Substitutions in an antibody Fv against a Fusarium RanBP2-type domain-containing protein

The target is a RanBP2-type domain-containing protein from Fusarium, possibly just one domain of it: MIETYDKPPETILFWQCRQRLDTKTKCKYLNNKENMTCNGCKSKRGKGDVALDQYKRKIGVLQKVEGVVEYWEHLEPKDSIQEGGTGV

The starting Fv, with heavy chain (HC) and light chain (LC) each numbered sequentially: VH: QVQLVQSGGGLVQPGGSLRVSCAASGFELSDYSLDWVRQAPGKGFEWVGRSESEAYGGTTEYAASVRGRFTISRHTSEDLLYLELNTVKTEDTAVYFCARGRPPRGYPGVQEMYFDIWGQGTMVTVSS VL: DIQMTQSPSSVSASVGDRVIITCRASQGIDDDLAWYQQKPGRAPRLLIYDADDLESGVPSRFSGRGSGTEFTLTINSLQPEDFATYYCQQNDDFIITFGGGTKVEIK

All structures and binding effects here are model predictions, not experimental findings.

Round 1 makes HC Y56G and LC D92G in the starting design, the first template. HC Y56 rests against target Y29, while LC D92 forms salt bridges with target R18 and K26. The substitutions make predicted binding about the same, and neither is kept. LC G92 retains a backbone hydrogen bond to target R18, and LC D31 picks up target K26, which may offset the lost charge pairing.

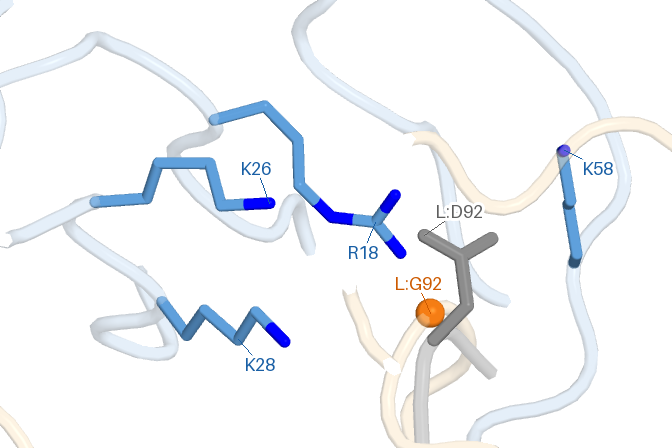
LC D92G beside target R18, K26, K28 and K58, with the old side chain gray, the new one orange and target residues blue. Each close-up shows one of several predicted models, with close polar atoms joined by dashes; the discussion ignores those that don't recur across predictions.

Round 2 combines HC A55P, LC D32E and LC F94Y. The alanine's backbone hydrogen-bonds to target Y29, the aspartate pairs with target K26 and K28, and the phenylalanine lies against target L30 and K56. The set leaves the predicted hold on the target tighter and becomes the template. LC E32 keeps its salt bridges and now also packs against target K26, HC P55 preserves the backbone bond, and LC Y94 stays on target K56. A longer acidic arm or a proline-stiffened loop could help, but their effects cannot be separated.

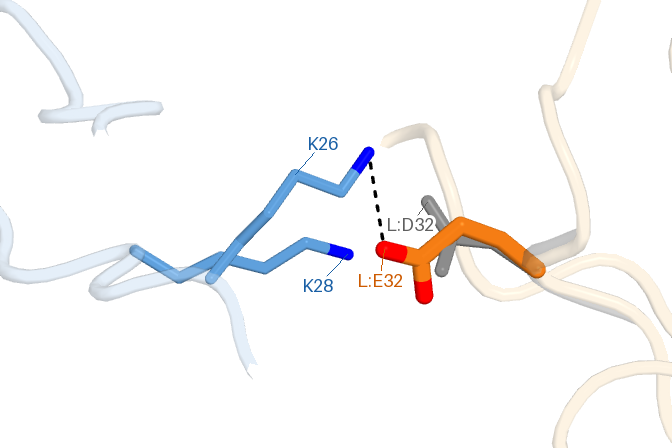
LC D32E with target K26 and K28.

Round 3 tries HC Y56S, HC G109Y and LC D30G. Both HC positions only graze target Y29, and LC D30 pairs with target K26. Predicted affinity reads essentially flat, so the template stays. In a shifted pose, HC Y109 lies across target L21, C27, Y29, G40 and C41. The added packing may be cancelled by losing the LC D30 salt bridge and the HC P55 backbone bond.

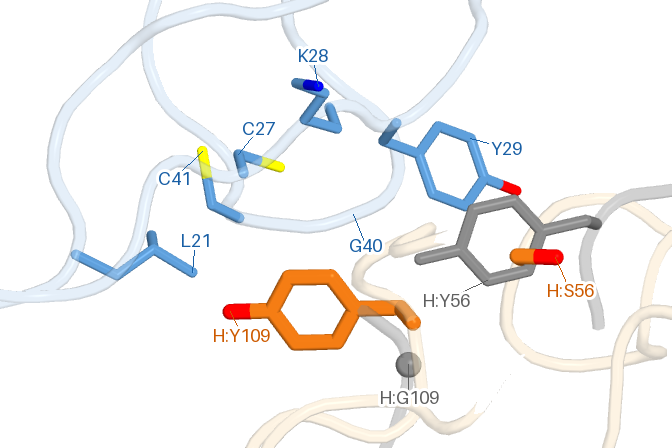
HC G109Y and HC Y56S with target L21, C27, K28, Y29, G40 and C41.

Round 4 changes the binder by HC V110T and HC E112D, where the valine sits on target C27 and the glutamate brushes target K24. What follows for predicted binding is impairment, and both are dropped. The pose moves, HC T110 hydrogen-bonds to the target C27 backbone, and HC Y107 loses its bond to target D22. A hydroxyl may be a poor exchange for nonpolar packing here.

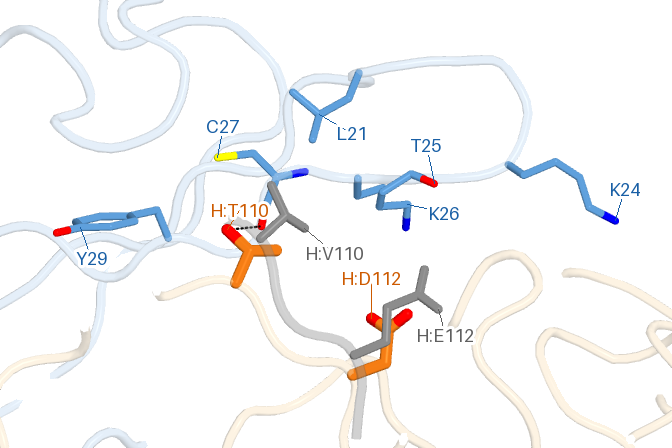
HC V110T and HC E112D near target K24, T25 and C27.

Round 5 introduces HC V110E and LC Y94W, replacing side chains that rest on target C27 and K56, respectively. Under these substitutions the interface is expected to become far weaker, and the template is retained. The variant cannot be placed reliably on the target, so there are no contacts to explain the result.

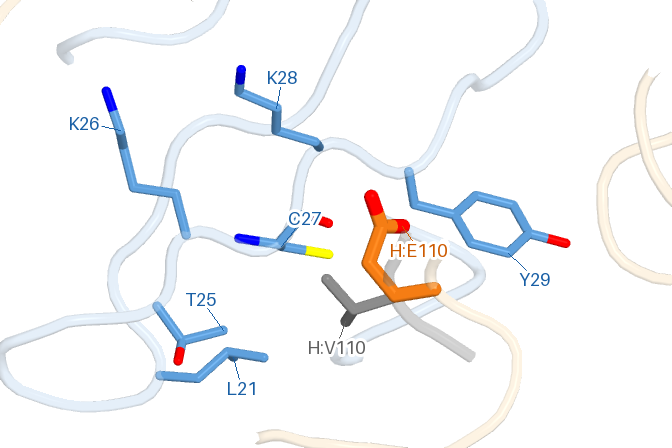
HC V110E, overlaid on the template's pose, near target C27, K28 and Y29.

Round 6 groups HC Y56E, HC V110E and LC D93L. The valine contacts target C27, while the tyrosine and aspartate only skim target Y29 and K58. The group makes predicted binding much weaker and is discarded. LC L93 gains packing on target K58, but the pose shifts and neither new glutamate finds a firm partner. Putting a charge where valine was packed is a plausible cost.

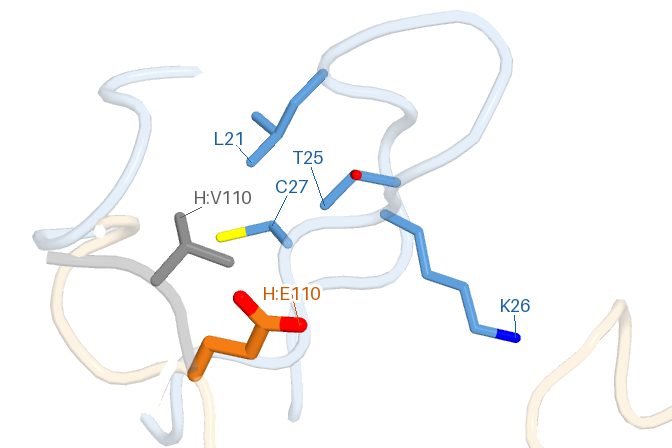
HC V110E with target L21, T25, K26 and C27.

Round 7 pairs HC V110L with LC D92N. The valine touches target C27, and the aspartate has salt bridges to target R18 and K26. The pair leaves the modelled hold tighter than the template's and is carried forward. HC L110 spans target C27 and Y29, while LC N92 gives up the salt bridges and bonds through its backbone to target K28 as well as R18. Elsewhere, HC E52 pairs with target K56, and HC Y56 hydrogen-bonds to target Q16 and the K28 backbone. Fuller nonpolar packing may seat the loops better, though either substitution could be responsible.

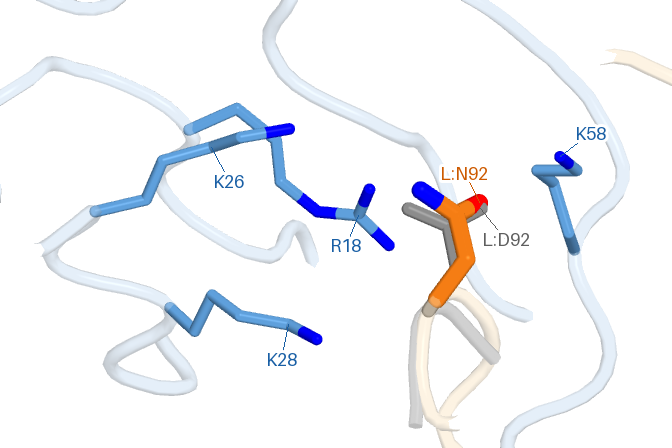
LC D92N with target R18, K26, K28 and K58.

Round 8 applies HC Y56W and LC Q27M to the new template. Besides its hydrogen bonds, the tyrosine covers target Y29 and L30; the glutamine bonds to target K58. Predicted affinity is sharply down, and neither is kept. The pose shifts, HC W56 holds only target Y29, LC M27 has no lasting contact, and HC L110 loses its packing. The bulkier ring may displace its neighbours, and methionine cannot reproduce the amide's bond.

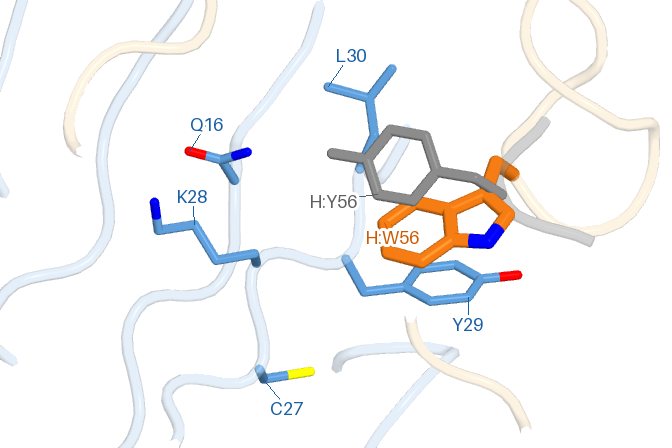
HC Y56W with target Q16, K28, Y29 and L30.

Round 9 alters the binder by HC G109A and HC L110E. The glycine grazes target Y29, and the leucine covers target C27 and Y29. The predicted consequence is severe impairment, so the template stands. In a changed pose, HC E110 makes a backbone-to-backbone bond with target C27 and leans on target K28 without a salt bridge. This spot seems to prefer a hydrophobic side chain despite the nearby lysines.

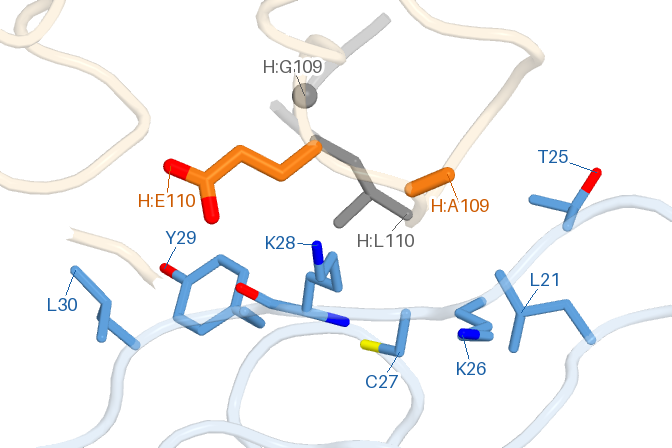
HC L110E and HC G109A near target L21, C27, K28 and Y29.

Round 10 tests HC Q111N and LC N91D. The glutamine has no stable contact, and the asparagine's backbone bonds to target K28. Under this pair the modelled interface becomes weaker, and the pair is set aside. LC D91 adds a salt bridge to target K28, but HC E52 and HC T59 release target K56, and HC Y56 releases target Q16. The local gain apparently does not cover losses elsewhere.

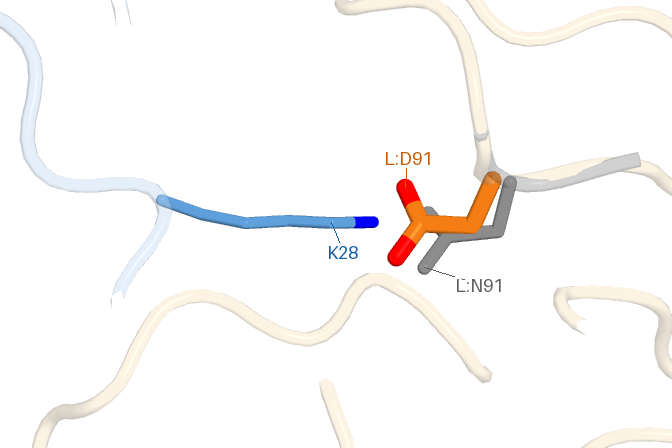
LC N91D with target K28.

Round 11 makes HC P55A, HC Y56G and HC Y107F. The proline's backbone bonds to target Y29, and HC Y56 engages target Q16 and K28 through L30. HC Y107 lies on target L21 and T25 and hydrogen-bonds to target D22. The substitutions make predicted binding weaker and are not kept. HC A55 retains the backbone bond, HC G56 hardly reaches the target, and HC F107 still packs but cannot bond to target D22. The missing hydroxyl may be part of the cost.

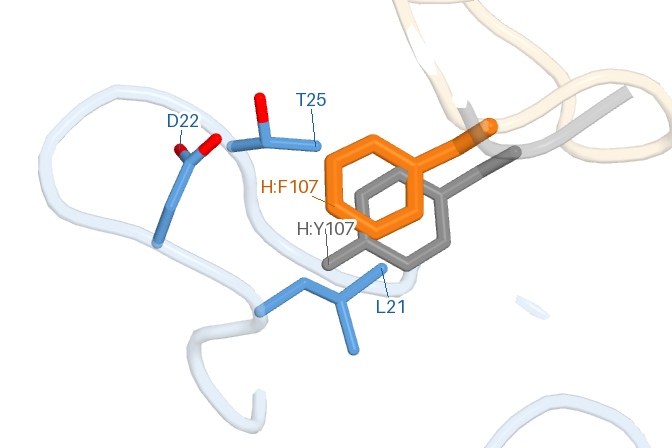
HC Y107F with target L21, D22 and T25.

Round 12 combines HC P55L, HC P104Q and LC Y94Q, at positions contacting target Y29, T25 and K56, respectively. They leave the predicted hold far looser than that of the template, which remains. HC L55 adds packing on target Y29, HC Q104 bonds to the target K26 backbone, and LC Q94 bonds to target Q16, yet the pose shifts. Removing prolines and an aromatic ring may sacrifice loop shape that new contacts cannot repay.

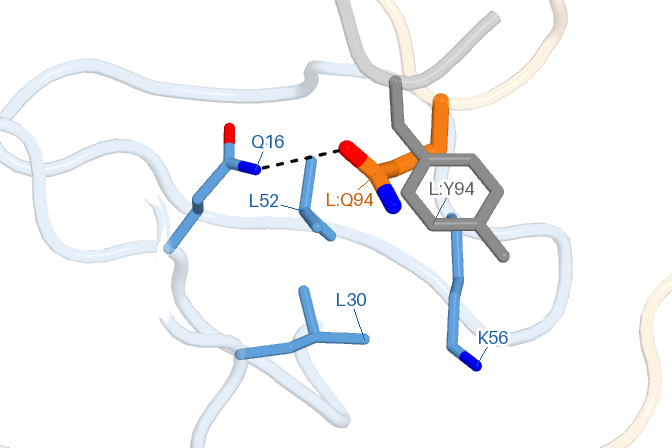
LC Y94Q with target Q16, L30, L52 and K56.

Round 13 tries HC Y56Q and LC I95L. The tyrosine engages target Q16 and K28 through L30, and the isoleucine rests on target R57. Computed affinity comes out about level, and the template is unchanged. LC L95 keeps its contact, while HC Q56 loses the hydrogen bonds and the HC E52 salt bridge disappears. New contacts from HC T59 to target F14 and from HC Y107 to target L21 and D22 may compensate.

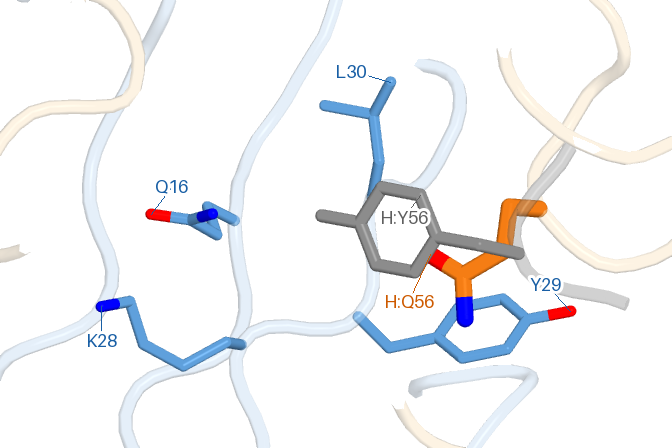
HC Y56Q with target Q16, K28, Y29 and L30.

Round 14 modifies the binder with HC Y107H and LC D31N. The tyrosine contacts target L21, D22 and T25, whereas the aspartate has no regular partner. Impaired binding is the predicted result, and both are dropped. HC H107 reproduces the tyrosine's contacts and LC N31 brushes target K24, so local contacts do not explain the decline. Farther off, HC E52 and HC Y56 lose their polar bonds.

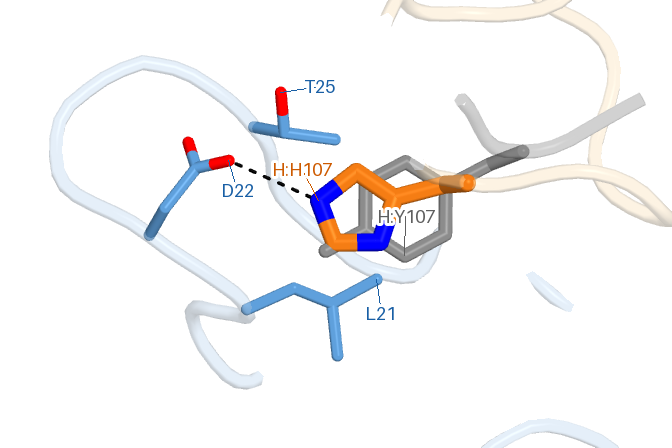
HC Y107H with target L21, D22 and T25.

Round 15 introduces HC E52G, HC M113G and LC N92E. The glutamate pairs with target K56, the methionine has no persistent target contact, and the asparagine's backbone bonds to target R18 and K28. Under these substitutions the interface is predicted to weaken, so the template stays. LC E92 adds salt bridges to target R18 and K58, but HC G52 loses contact, and HC P55 and HC Y56 lose hydrogen bonds. The glycines may make the HC loops too flexible.

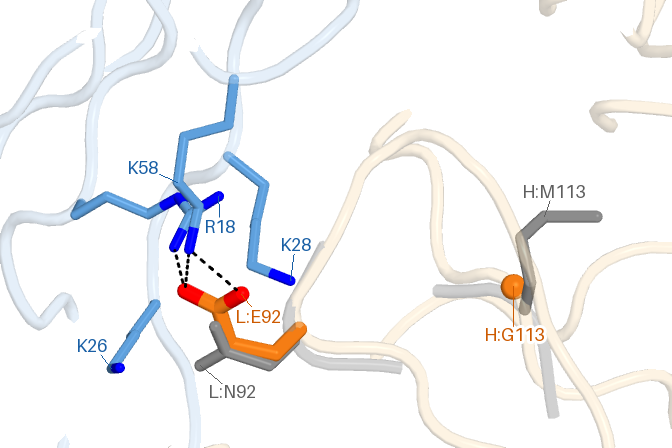
LC N92E and HC M113G with target R18, K26, K28 and K58.

Round 16 pairs LC D53E with LC Y94T. The aspartate has a salt bridge to target K24, and the tyrosine lies along target K56. The pair makes computed binding much weaker and is discarded. The pose shifts, LC E53 touches target K24 without the salt bridge, and LC T94 only skims target Q16, L52 and K56. Threonine is probably too small to replace the ring, and the longer acid may be misaligned.

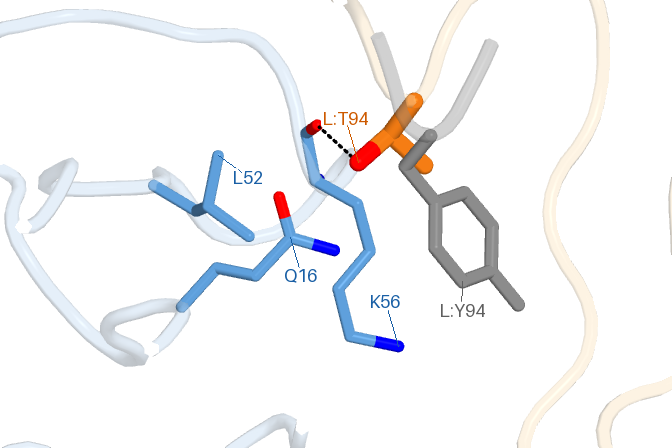
LC Y94T with target Q16, L52 and K56.

Round 17 groups HC Y56V, HC G109K and LC D30R. The tyrosine engages target Q16 and K28 through L30, the glycine grazes target Y29, and the aspartate pairs with target K26. The group leaves the modelled hold far looser and is not adopted. HC V56 and HC K109 make little contact. LC R30 bonds to the backbone of target R18 but sits near its positive charge. Since the set containing LC D30G is tolerated, repulsion seems a likelier contributor than the missing acid.

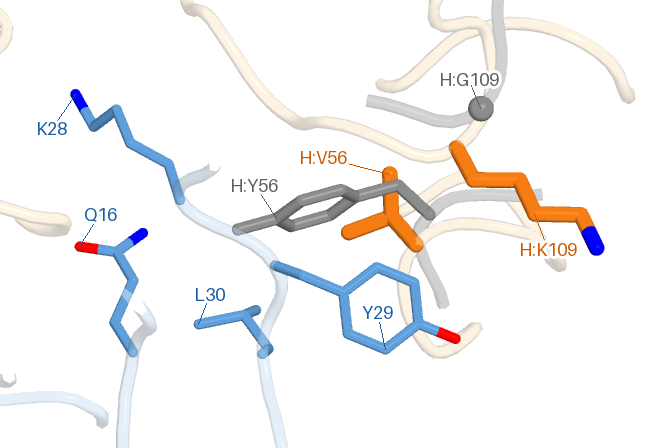
HC Y56V and HC G109K with target Q16, K28, Y29 and L30.

Round 18 tests HC Y107N and LC N92F. The tyrosine holds target L21, D22 and T25, and the asparagine's backbone bonds to target R18 and K28. Predicted affinity is steeply down, and neither is kept. In a different pose, HC N107 bonds through its backbone to target Y29, and LC F92 settles against target K58 and L75. Losing one ring and adding another elsewhere may pull the loops from their original sites.

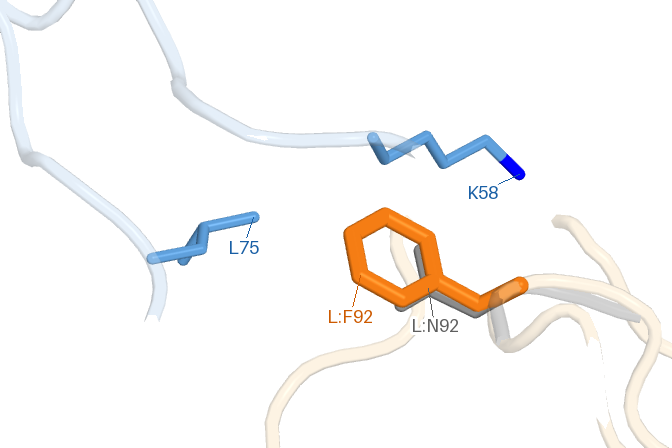
LC N92F with target K58 and L75, the template overlaid on the new pose.

The best design overall is the round 7 template, predicted to bind far better than the start and modelled with a confident interface. It carries HC A55P, HC V110L, LC D32E, LC D92N and LC F94Y: VH: QVQLVQSGGGLVQPGGSLRVSCAASGFELSDYSLDWVRQAPGKGFEWVGRSESEPYGGTTEYAASVRGRFTISRHTSEDLLYLELNTVKTEDTAVYFCARGRPPRGYPGLQEMYFDIWGQGTMVTVSS VL: DIQMTQSPSSVSASVGDRVIITCRASQGIDDELAWYQQKPGRAPRLLIYDADDLESGVPSRFSGRGSGTEFTLTINSLQPEDFATYYCQQNNDYIITFGGGTKVEIK

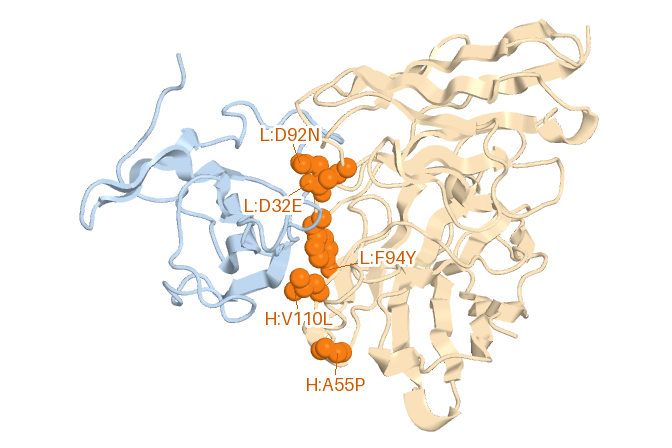
The whole final complex, target pale blue and binder pale orange, with side chains that differ from the start as orange spheres.

The predictions favor close packing beside well-placed acids, though every round changes several residues and single-position preferences remain inferences. HC 110 suits an aliphatic side chain such as leucine against target C27 and Y29. HC 107 suits tyrosine, which covers target L21 and T25 and bonds to target D22. LC 94 suits tyrosine or phenylalanine along target K56. LC D30, LC E32, LC D53, LC D93, HC E52 and HC E61 meet the target's lysines, while HC P55, LC N91 and LC N92 supply backbone hydrogen bonds. HC Y56 is well connected but replaceable in some combinations.

The predictions disfavor glutamate or threonine at HC 110, tryptophan or nonaromatic polar residues at LC 94, replacing HC Y107, a bulky ring at LC 92, and added positive charge facing this basic surface. Extra salt bridges alone do not ensure better predicted binding, and the favored designs keep the HC and LC loops seated together.